# Designing a minibinder against 4-oxalocrotonate tautomerase

The target is 4-oxalocrotonate tautomerase from *Atopomonas hussainii*.

Target sequence: MPLYNLACRTPLSATQRQSVATLITQAHCHVTTALPHYVNVVFSDNWALPAGIEVSILGGVRIGGTRTHAVVEKLKRALVAATAQGCGLTPAAVAISTVGMPAQWIIEGGEVMPEPGAEPGANHPQAQHQAQ

Starting binder: MRRFYVAKLPDFSPEEGDRFFVNALLLARRLVEMYREDPGSVSKESVIGMLYSFYHVAERIARRNPRFREELEEFRRQLDRLLDELER

Predicted starting complex, target first:
Amino acid sequence: MPLYNLACRTPLSATQRQSVATLITQAHCHVTTALPHYVNVVFSDNWALPAGIEVSILGGVRIGGTRTHAVVEKLKRALVAATAQGCGLTPAAVAISTVGMPAQWIIEGGEVMPEPGAEPGANHPQAQHQAQ
Amino acid sequence: MRRFYVAKLPDFSPEEGDRFFVNALLLARRLVEMYREDPGSVSKESVIGMLYSFYHVAERIARRNPRFREELEEFRRQLDRLLDELER
Repeated sequence: MPLYNLACRTPLSATQRQSVATLITQAHCHVTTALPHYVNVVFSDNWALPAGIEVSILGGVRIGGTRTHAVVEKLKRALVAATAQGCGLTPAAVAISTVGMPAQWIIEGGEVMPEPGAEPGANHPQAQHQAQ
Repeated sequence: MRRFYVAKLPDFSPEEGDRFFVNALLLARRLVEMYREDPGSVSKESVIGMLYSFYHVAERIARRNPRFREELEEFRRQLDRLLDELER
């Protein structure tokens, strides 16, 4: 359940939003090996952003296990690049922050969700498709 | 006036829908806490935007599956409380 909120200074076109959402989903799934099904992308516009910033990304992502600090930093860079590409911006015009959710916060049916990479068969393609 | 566009919405099963409502509230509470503990770590405007984004995703889930209608109403009430906490 990652959710990426893209706060835009000015509106993106519908085509840009679709392109950016696709590129963000691909970047997330490439870096984290998660399934694209779980990636949520929301845009909003008319934000007063810091000078030089056209889009600000805030992402809620699962953390822990194989999703180390280094993996999260790689993810941030990939998401900035994806957004810049889809919007026709330089990476310097895109800001990003992420907030981690430990898997232990996600409880349904009375069972705590395993950490990313700690799911049964985590390195198996099927198990990787259940991440997030 | 800000507009929100949910550009990618999974076709959630009932179980996945329940998870979204729970997880989004946990994350929303964490974001408010992060801002209040360290305003430099995340801007107030970004937290507000994320909380509204959660609502818009939840609304789309409930539109596709009316089973979530009452859950959506409670979800909005909880988010409104968090938004009020953010402004204090």

Every structure and binding effect described here is a computer prediction, not a measurement.

## The binder's first strand and neighboring helices

What does R2P+L26K do to the starting binder? Its Arg2 rests against target Trp47, and its Leu26 against target Trp105. The variant scores below its parent, the best design so far, and is dropped. Both contacts survive, and Lys26 adds a hydrogen bond to the Trp105 backbone. However, hydrogen bonds to target His37, Asp45 and Asn46 disappear elsewhere, which may contribute.

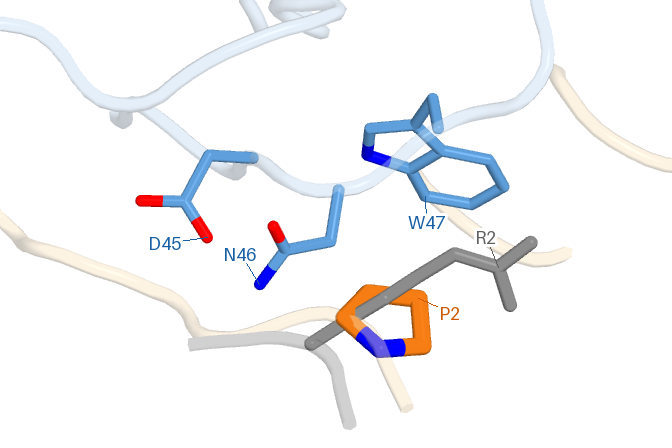
R2P is shown near target Asp45, Asn46 and Trp47, with the old side chain gray, the new one orange and target residues blue. Only one of the repeated predictions is pictured each time, with dashes for its possible hydrogen bonds; the text goes by what most predictions agree on, which may be fewer bonds.

How does R2E+A7S fare? Besides changing binder Arg2, it replaces Ala7, which pairs backbones with target Val41 and touches Phe43. The calculation strongly disfavors it. No reliable complex emerges, though a polar serine might sit poorly beside that aromatic ring.

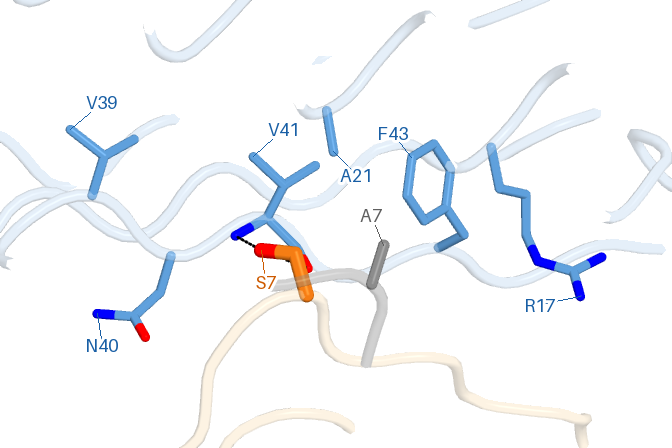
A7S is shown with target Arg17, Val41 and Phe43.

What about R2M+D18I+L31M+S46N? In the binder, Arg2 meets target Trp47, Asp18 has no lasting partner, Leu31 lies on target Val99, and Ser46 grazes target Ser56 and Leu58. This variant scores far below the parent. Its placement is too uncertain to reveal which mutation matters.

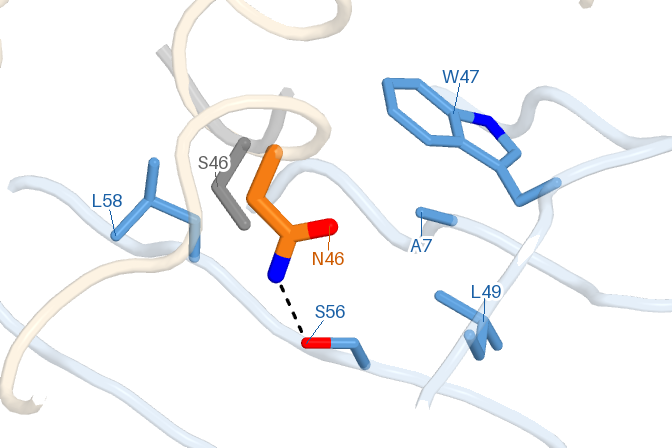
S46N is shown with target Trp47, Ser56 and Leu58.

What follows from R2W+E16R+R19E+M50F? Along with Arg2, the binder gives up Glu16, hydrogen-bonded to target His37 and Tyr38; Arg19, against target Glu108 and Met113; and Met50, nestled among target Leu3, Asn5, Leu58 and Gly59. The set is predicted to diminish binding sharply. The model cannot place it with confidence, but Glu19 could repel target Glu108, and a rigid ring may not fit where methionine did.

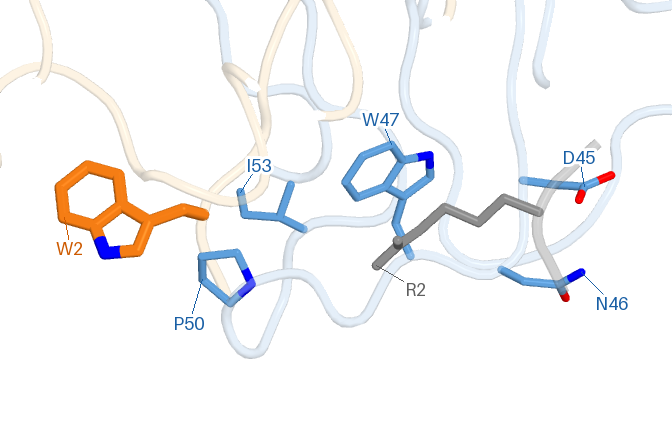
R2W is shown near target Asn46 and Trp47, with the variant laid onto the earlier design's pose.

What happens when Y5A+E16D shortens both side chains? Binder Tyr5 lies against target Arg17 and Phe43, pairing backbones with the latter, while binder Glu16 reaches target His37 and Tyr38. The pair badly underperforms in silico, so the starting design remains the parent. No dependable pose is found; lost packing surface and shorter reach are both possible causes.

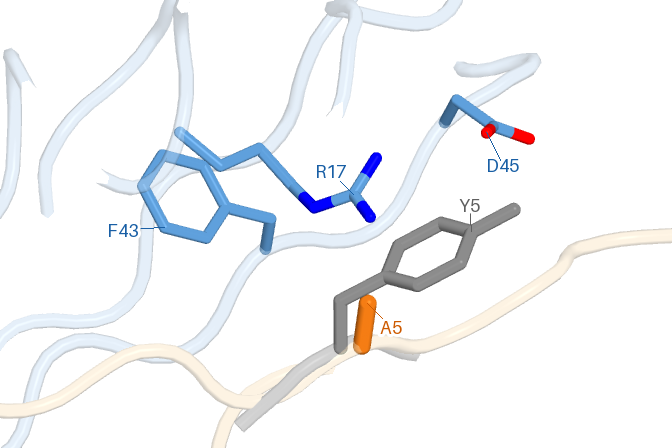
Y5A is shown with target Arg17, Phe43 and Asp45.

## The first helix and the strand pairing

How does R2P+R3E+L27F+E33R compare? Binder Arg2 touches target Trp47, Arg3 bonds through its backbone to target Asp45, Leu27 covers target Gly60, Val99 and Met101, and Glu33 has no regular contact. The combination is predicted to boost binding and becomes the parent. Pro2 and Glu3 preserve the old contacts, Arg33 stays free, and Phe27 additionally reaches target Met1. Binder Arg30 gains a hydrogen bond to the target Gly100 backbone and binder Val57 meets target Leu3, although bonds to target His37 and Asn46 go. The larger ring plausibly fills this nonpolar patch better, but its contribution is not isolated.

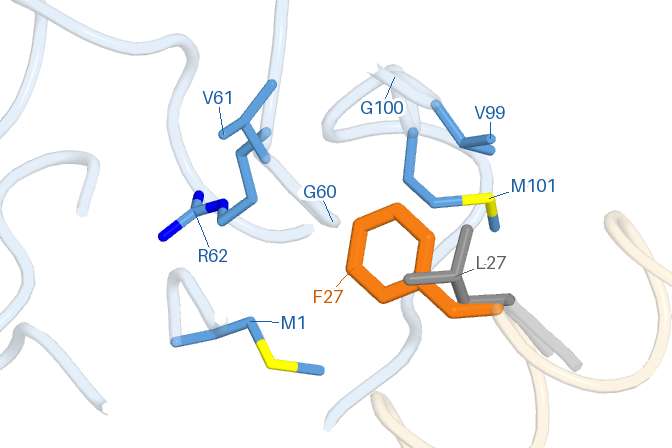
L27F is shown with target Met1, Gly60, Val99 and Met101.

What does E3K+S53T do to this parent? Binder Glu3 pairs backbones with target Asp45, and binder Ser53 hydrogen-bonds to target Asn5 beside Val42. The variant is strongly disfavored by the calculation. With no trustworthy complex, contacts cannot explain the drop.

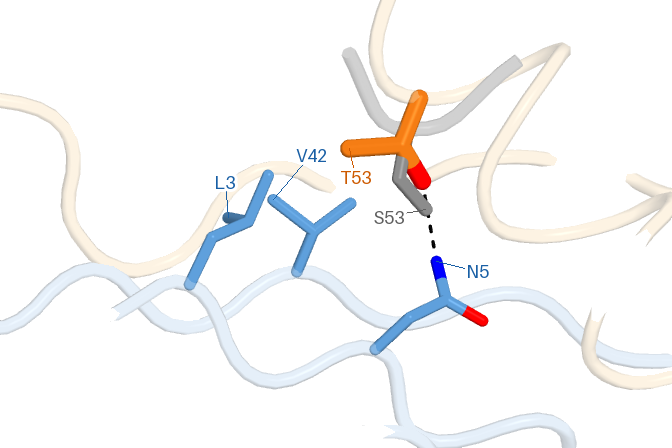
S53T is shown with target Leu3, Asn5 and Val42.

And E3D+V6M+A24M+F27Y? Besides binder Glu3, it changes Val6, which brushes target Val41 and Val42; Ala24, which brushes target Met1; and Phe27, which lies on target Met1, Gly60, Val99, Met101 and Trp105. It scores well below the parent. The binding geometry is unresolved, though extra bulk or a buried hydroxyl could disturb the fit.

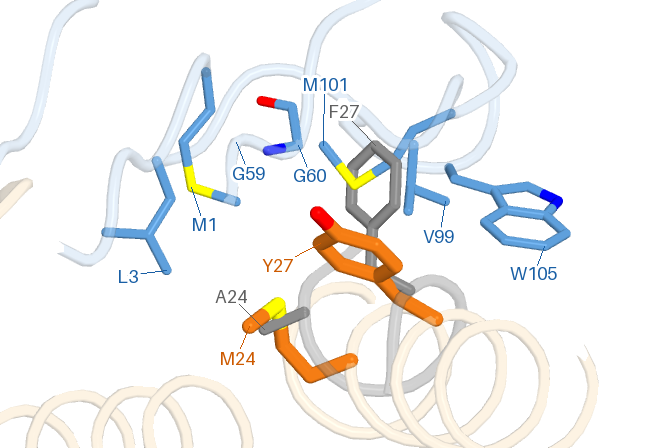
F27Y and A24M are shown with target Met1, Gly60, Val99, Met101 and Trp105.

## The second helix and the loop after the strand

What comes of G49I+F54M? Binder Gly49 only skims target Asn5 and Trp47, while binder Phe54 contacts target Leu3. The pair outperforms the parent in silico and replaces it. Ile49 now fits against target Asn5, Trp47 and Leu58, and Met54 keeps Leu3. Nearby, binder Phe4, Ser53 and Val57 gain packing, while Pro10 loses some and Glu3 sheds a hydrogen bond. Isoleucine probably fills space that glycine left empty and may steady the helix, though methionine could share the credit.

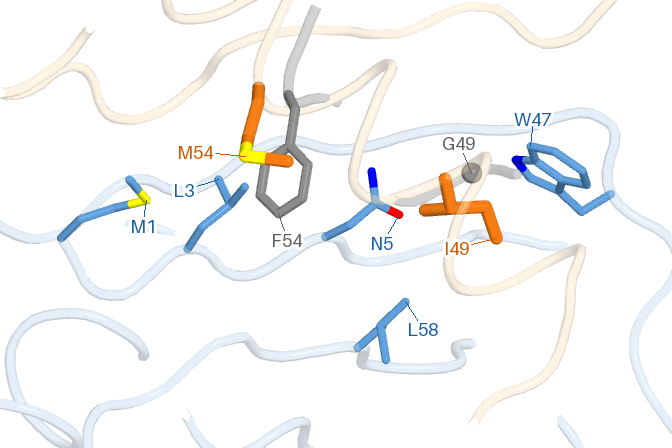
G49I and F54M are shown with target Leu3, Asn5, Trp47 and Leu58.

How is K8R+E16R+F27Q+M50Q received? Binder Lys8 pairs with target Val41 and hydrogen-bonds to the backbone at Pro36 and Val39. Binder Glu16 now only grazes target His37 and Tyr38, Phe27 covers the patch around target Val99, and Met50 touches target Leu3 and Leu58. The set is predicted to be severely deleterious. No convincing pose results, perhaps because polar glutamines replace nonpolar packing groups.

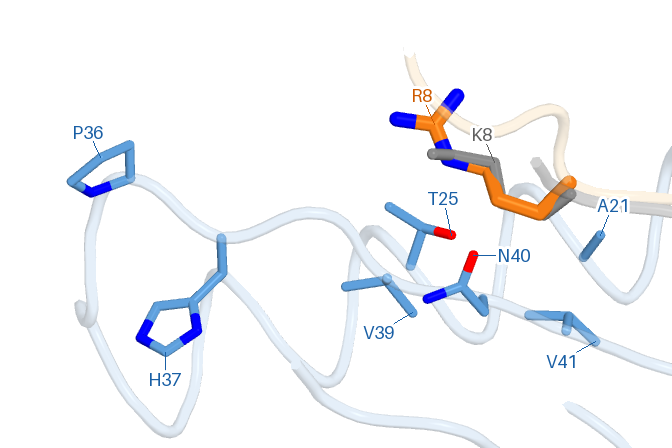
K8R is shown with target Thr25, Pro36, Val39 and Val41.

Where does A7G+D11A+L31V+S53P land? Binder Ala7 touches target Arg17 and Phe43 and pairs with Val41, and binder Asp11 skims target His37. Binder Leu31 meets target Val99, and Ser53 bonds to target Asn5 while touching Leu3 and Val42. The variant falls far below the parent's score. Its docking is uncertain, but glycine could loosen the strand and proline could kink the helix.

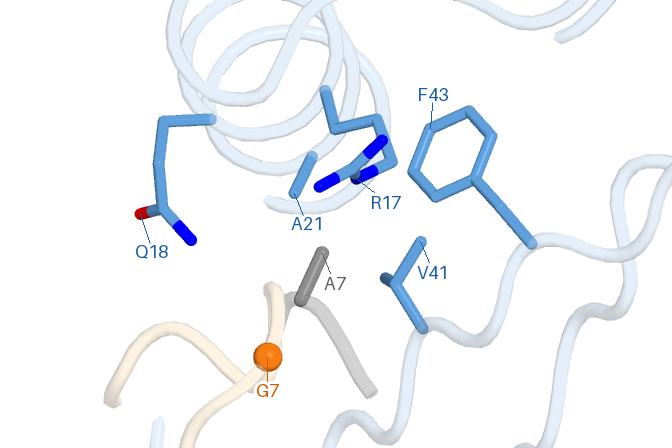
A7G is shown near target Arg17, Val41 and Phe43, with the variant laid onto the earlier design's pose.

What is the effect of K8E+L26Q? Binder Lys8 engages target Pro36, Val39 and Val41, and binder Leu26 now touches target Ile107. The pair is predicted to diminish binding. Neither new residue holds a steady contact. Glutamate cannot donate hydrogen bonds to backbone carbonyls as lysine can, which likely accounts for part of the loss.

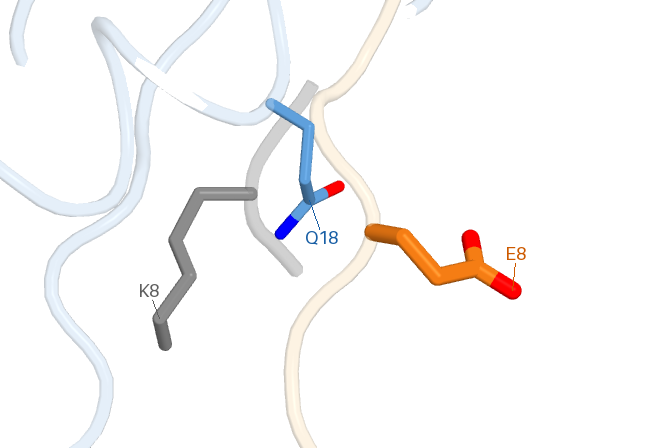
K8E is shown near target Gln18, with the old binder laid onto the new pose.

## Side chains along the strand and both contacting helices

What does E3K+Y5E+L9K+L83E change? Binder Glu3 pairs with target Asp45, Tyr5 meets target Arg17 and Phe43, and Leu9 and Leu83 have no stable target contact. The set is predicted to be neutral, and the parent stays. Lys3 and Glu5 retain the backbone pairing, and Glu5 still touches Arg17 but no longer packs against Phe43. Lys9 and Glu83 remain unengaged, while binder Arg30 picks up target Gly100 and Pro102. Backbone bonds need no particular side chain, which may explain the tolerance.

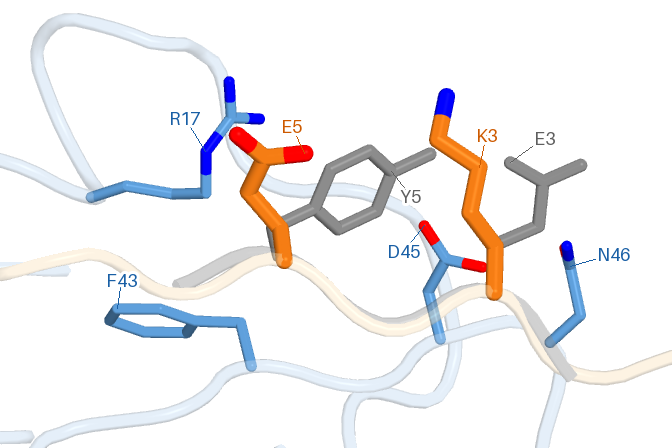
Y5E and E3K are shown with target Arg17, Phe43, Asp45 and Asn46.

How does the calculation treat A7H+V57N? Binder Ala7 sits by target Arg17, Val41 and Phe43, and binder Val57 rests on target Asn40. It heavily disfavors the pair, and no credible arrangement is found. Serine, glycine and histidine at position 7 have each accompanied large losses, suggesting a snug site for a methyl group, though none was tested alone.

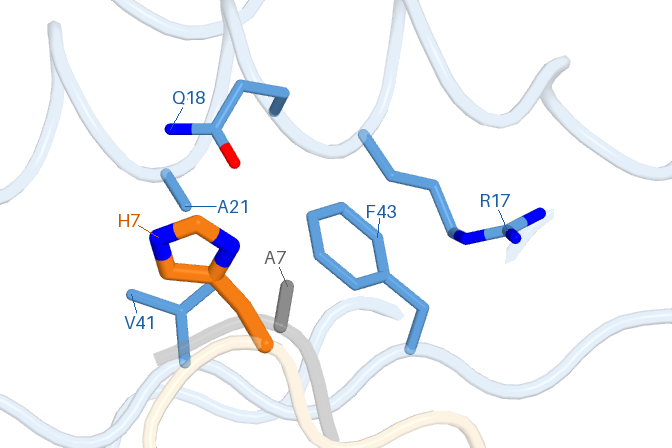
A7H is shown with target Arg17, Gln18, Val41 and Phe43.

What of V6I+L31F? Binder Val6 lightly contacts target Val41 and Val42, and binder Leu31 lies on target Val99. The variant underperforms in silico by a wide margin. Ile6 remains marginal and Phe31 adds target Leu58, but binder Ser53 loses target Leu3 and binder Val57 loses target Asn40. The changed shapes may nudge the second helix out of place.

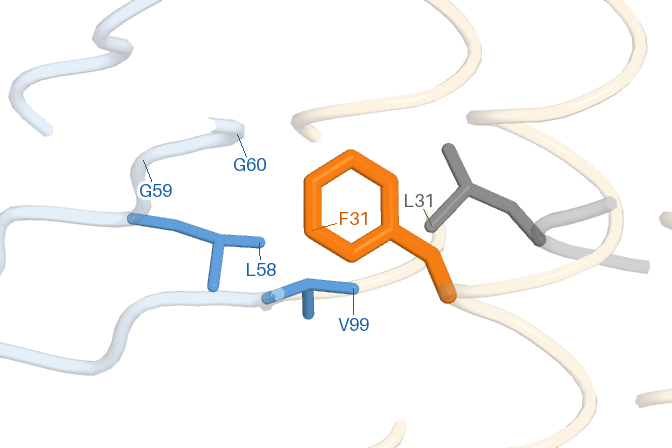
L31F is shown with target Leu58, Gly59, Gly60 and Val99.

How does E3L+E16I+N23Q+M54K perform? Binder Glu3 pairs with target Asp45, Glu16 grazes target His37 and Tyr38, Asn23 touches target Ile106 and bonds to the Ile107 backbone, and Met54 meets target Leu3. It scores below the parent. The strand pairing holds, Ile16 packs against His37, Gln23 switches to the target Met1 backbone, and binder Asp11 and Arg19 gain contacts. Lys54 still meets target Leu3, where its charge may be costly.

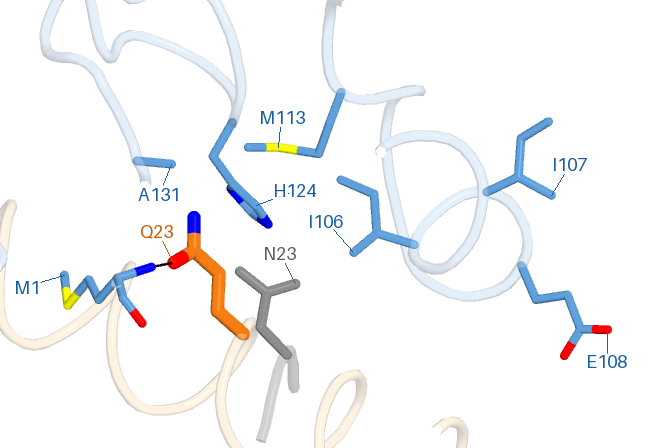
N23Q is shown with target Met1, Ile106 and Ile107.

What results from R30V+M54Q? Binder Arg30 leans on target Trp105, and binder Met54 on target Leu3. The pair is predicted to be deleterious and is set aside. Val30 touches Trp105 and also target Met101, and Gln54 keeps Leu3, so the contacts alone do not explain it. As with lysine, a polar group at position 54 may suit leucine poorly.

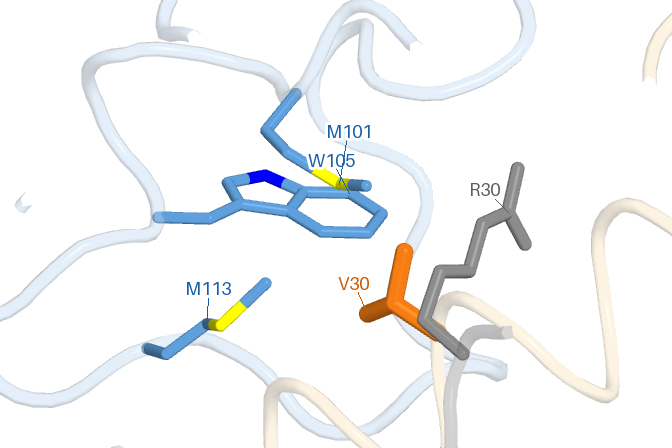
R30V is shown with target Met101, Trp105 and Met113.

What does F12Y+S53T bring? Binder Phe12 scarcely reaches target His37, while binder Ser53 bonds to target Asn5 and touches Leu3 and Val42. The pair is predicted to be beneficial and is kept. Tyr12 hydrogen-bonds to target Asn40, and Thr53 keeps the Asn5 bond while packing against Asn5 and Val42. Binder Tyr5 gains a bond to target Asp45, and Pro10 regains target Tyr38 and Val39. Tyrosine's hydroxyl may secure the loop. S53T earlier accompanied a large loss, with a different partner mutation and parent, so its value appears to depend on context.

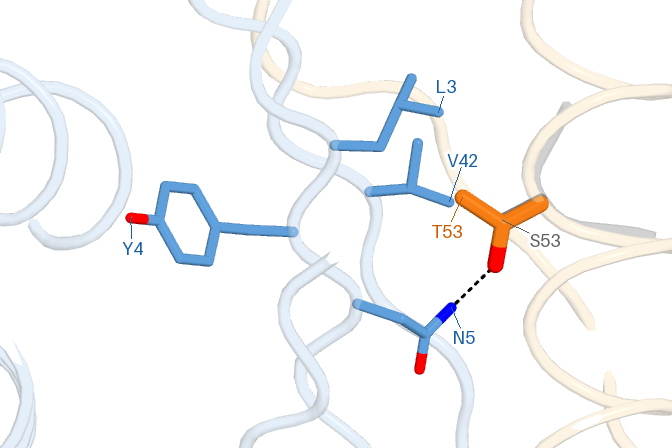
S53T is shown with target Leu3, Tyr4, Asn5 and Val42.

## The whole interface

The best design carries R2P+R3E+F12Y+L27F+E33R+G49I+S53T+F54M. It scores far above the start, and its interface is predicted with confidence.

Final binder: MPEFYVAKLPDYSPEEGDRFFVNALLFARRLVRMYREDPGSVSKESVIIMLYTMYHVAERIARRNPRFREELEEFRRQLDRLLDELER

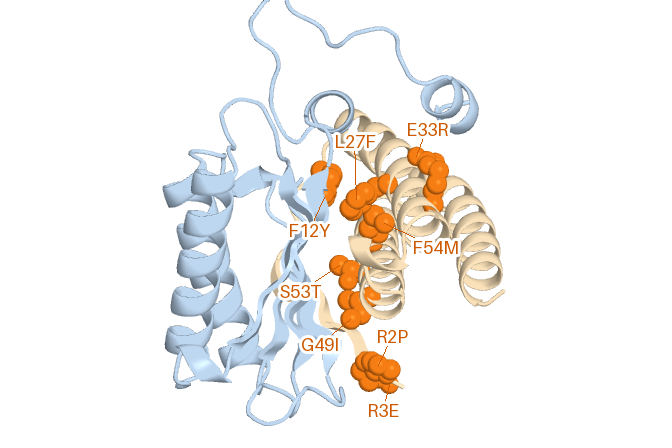
The final complex is shown with the target pale blue, the binder pale orange and side chains that differ from the start as orange spheres.

The predictions favor a binder strand that pairs with target Val41, Phe43 and Asp45. Binder positions 3 and 5 can tolerate different side chains, while position 7 appears to need alanine and position 8 a lysine that reaches the target backbone. In the following loop, the best design lays Pro10 across target His37 to Asn40 and bonds Tyr12 to Asn40.

On the helices, the calculations favor nonpolar packing: binder Phe27 and Leu31 around target Val99, Ile49 against target Trp47 and Leu58, and Met50 and Met54 against target Leu3. A small hydroxyl side chain at binder position 53 serves target Asn5.

They disfavor variants with polar groups at binder positions 27, 50 or 54, replacements for Ala7, Lys8 or Leu31, or proline within the second helix. Because every step combined mutations, these preferences for individual positions remain inferences.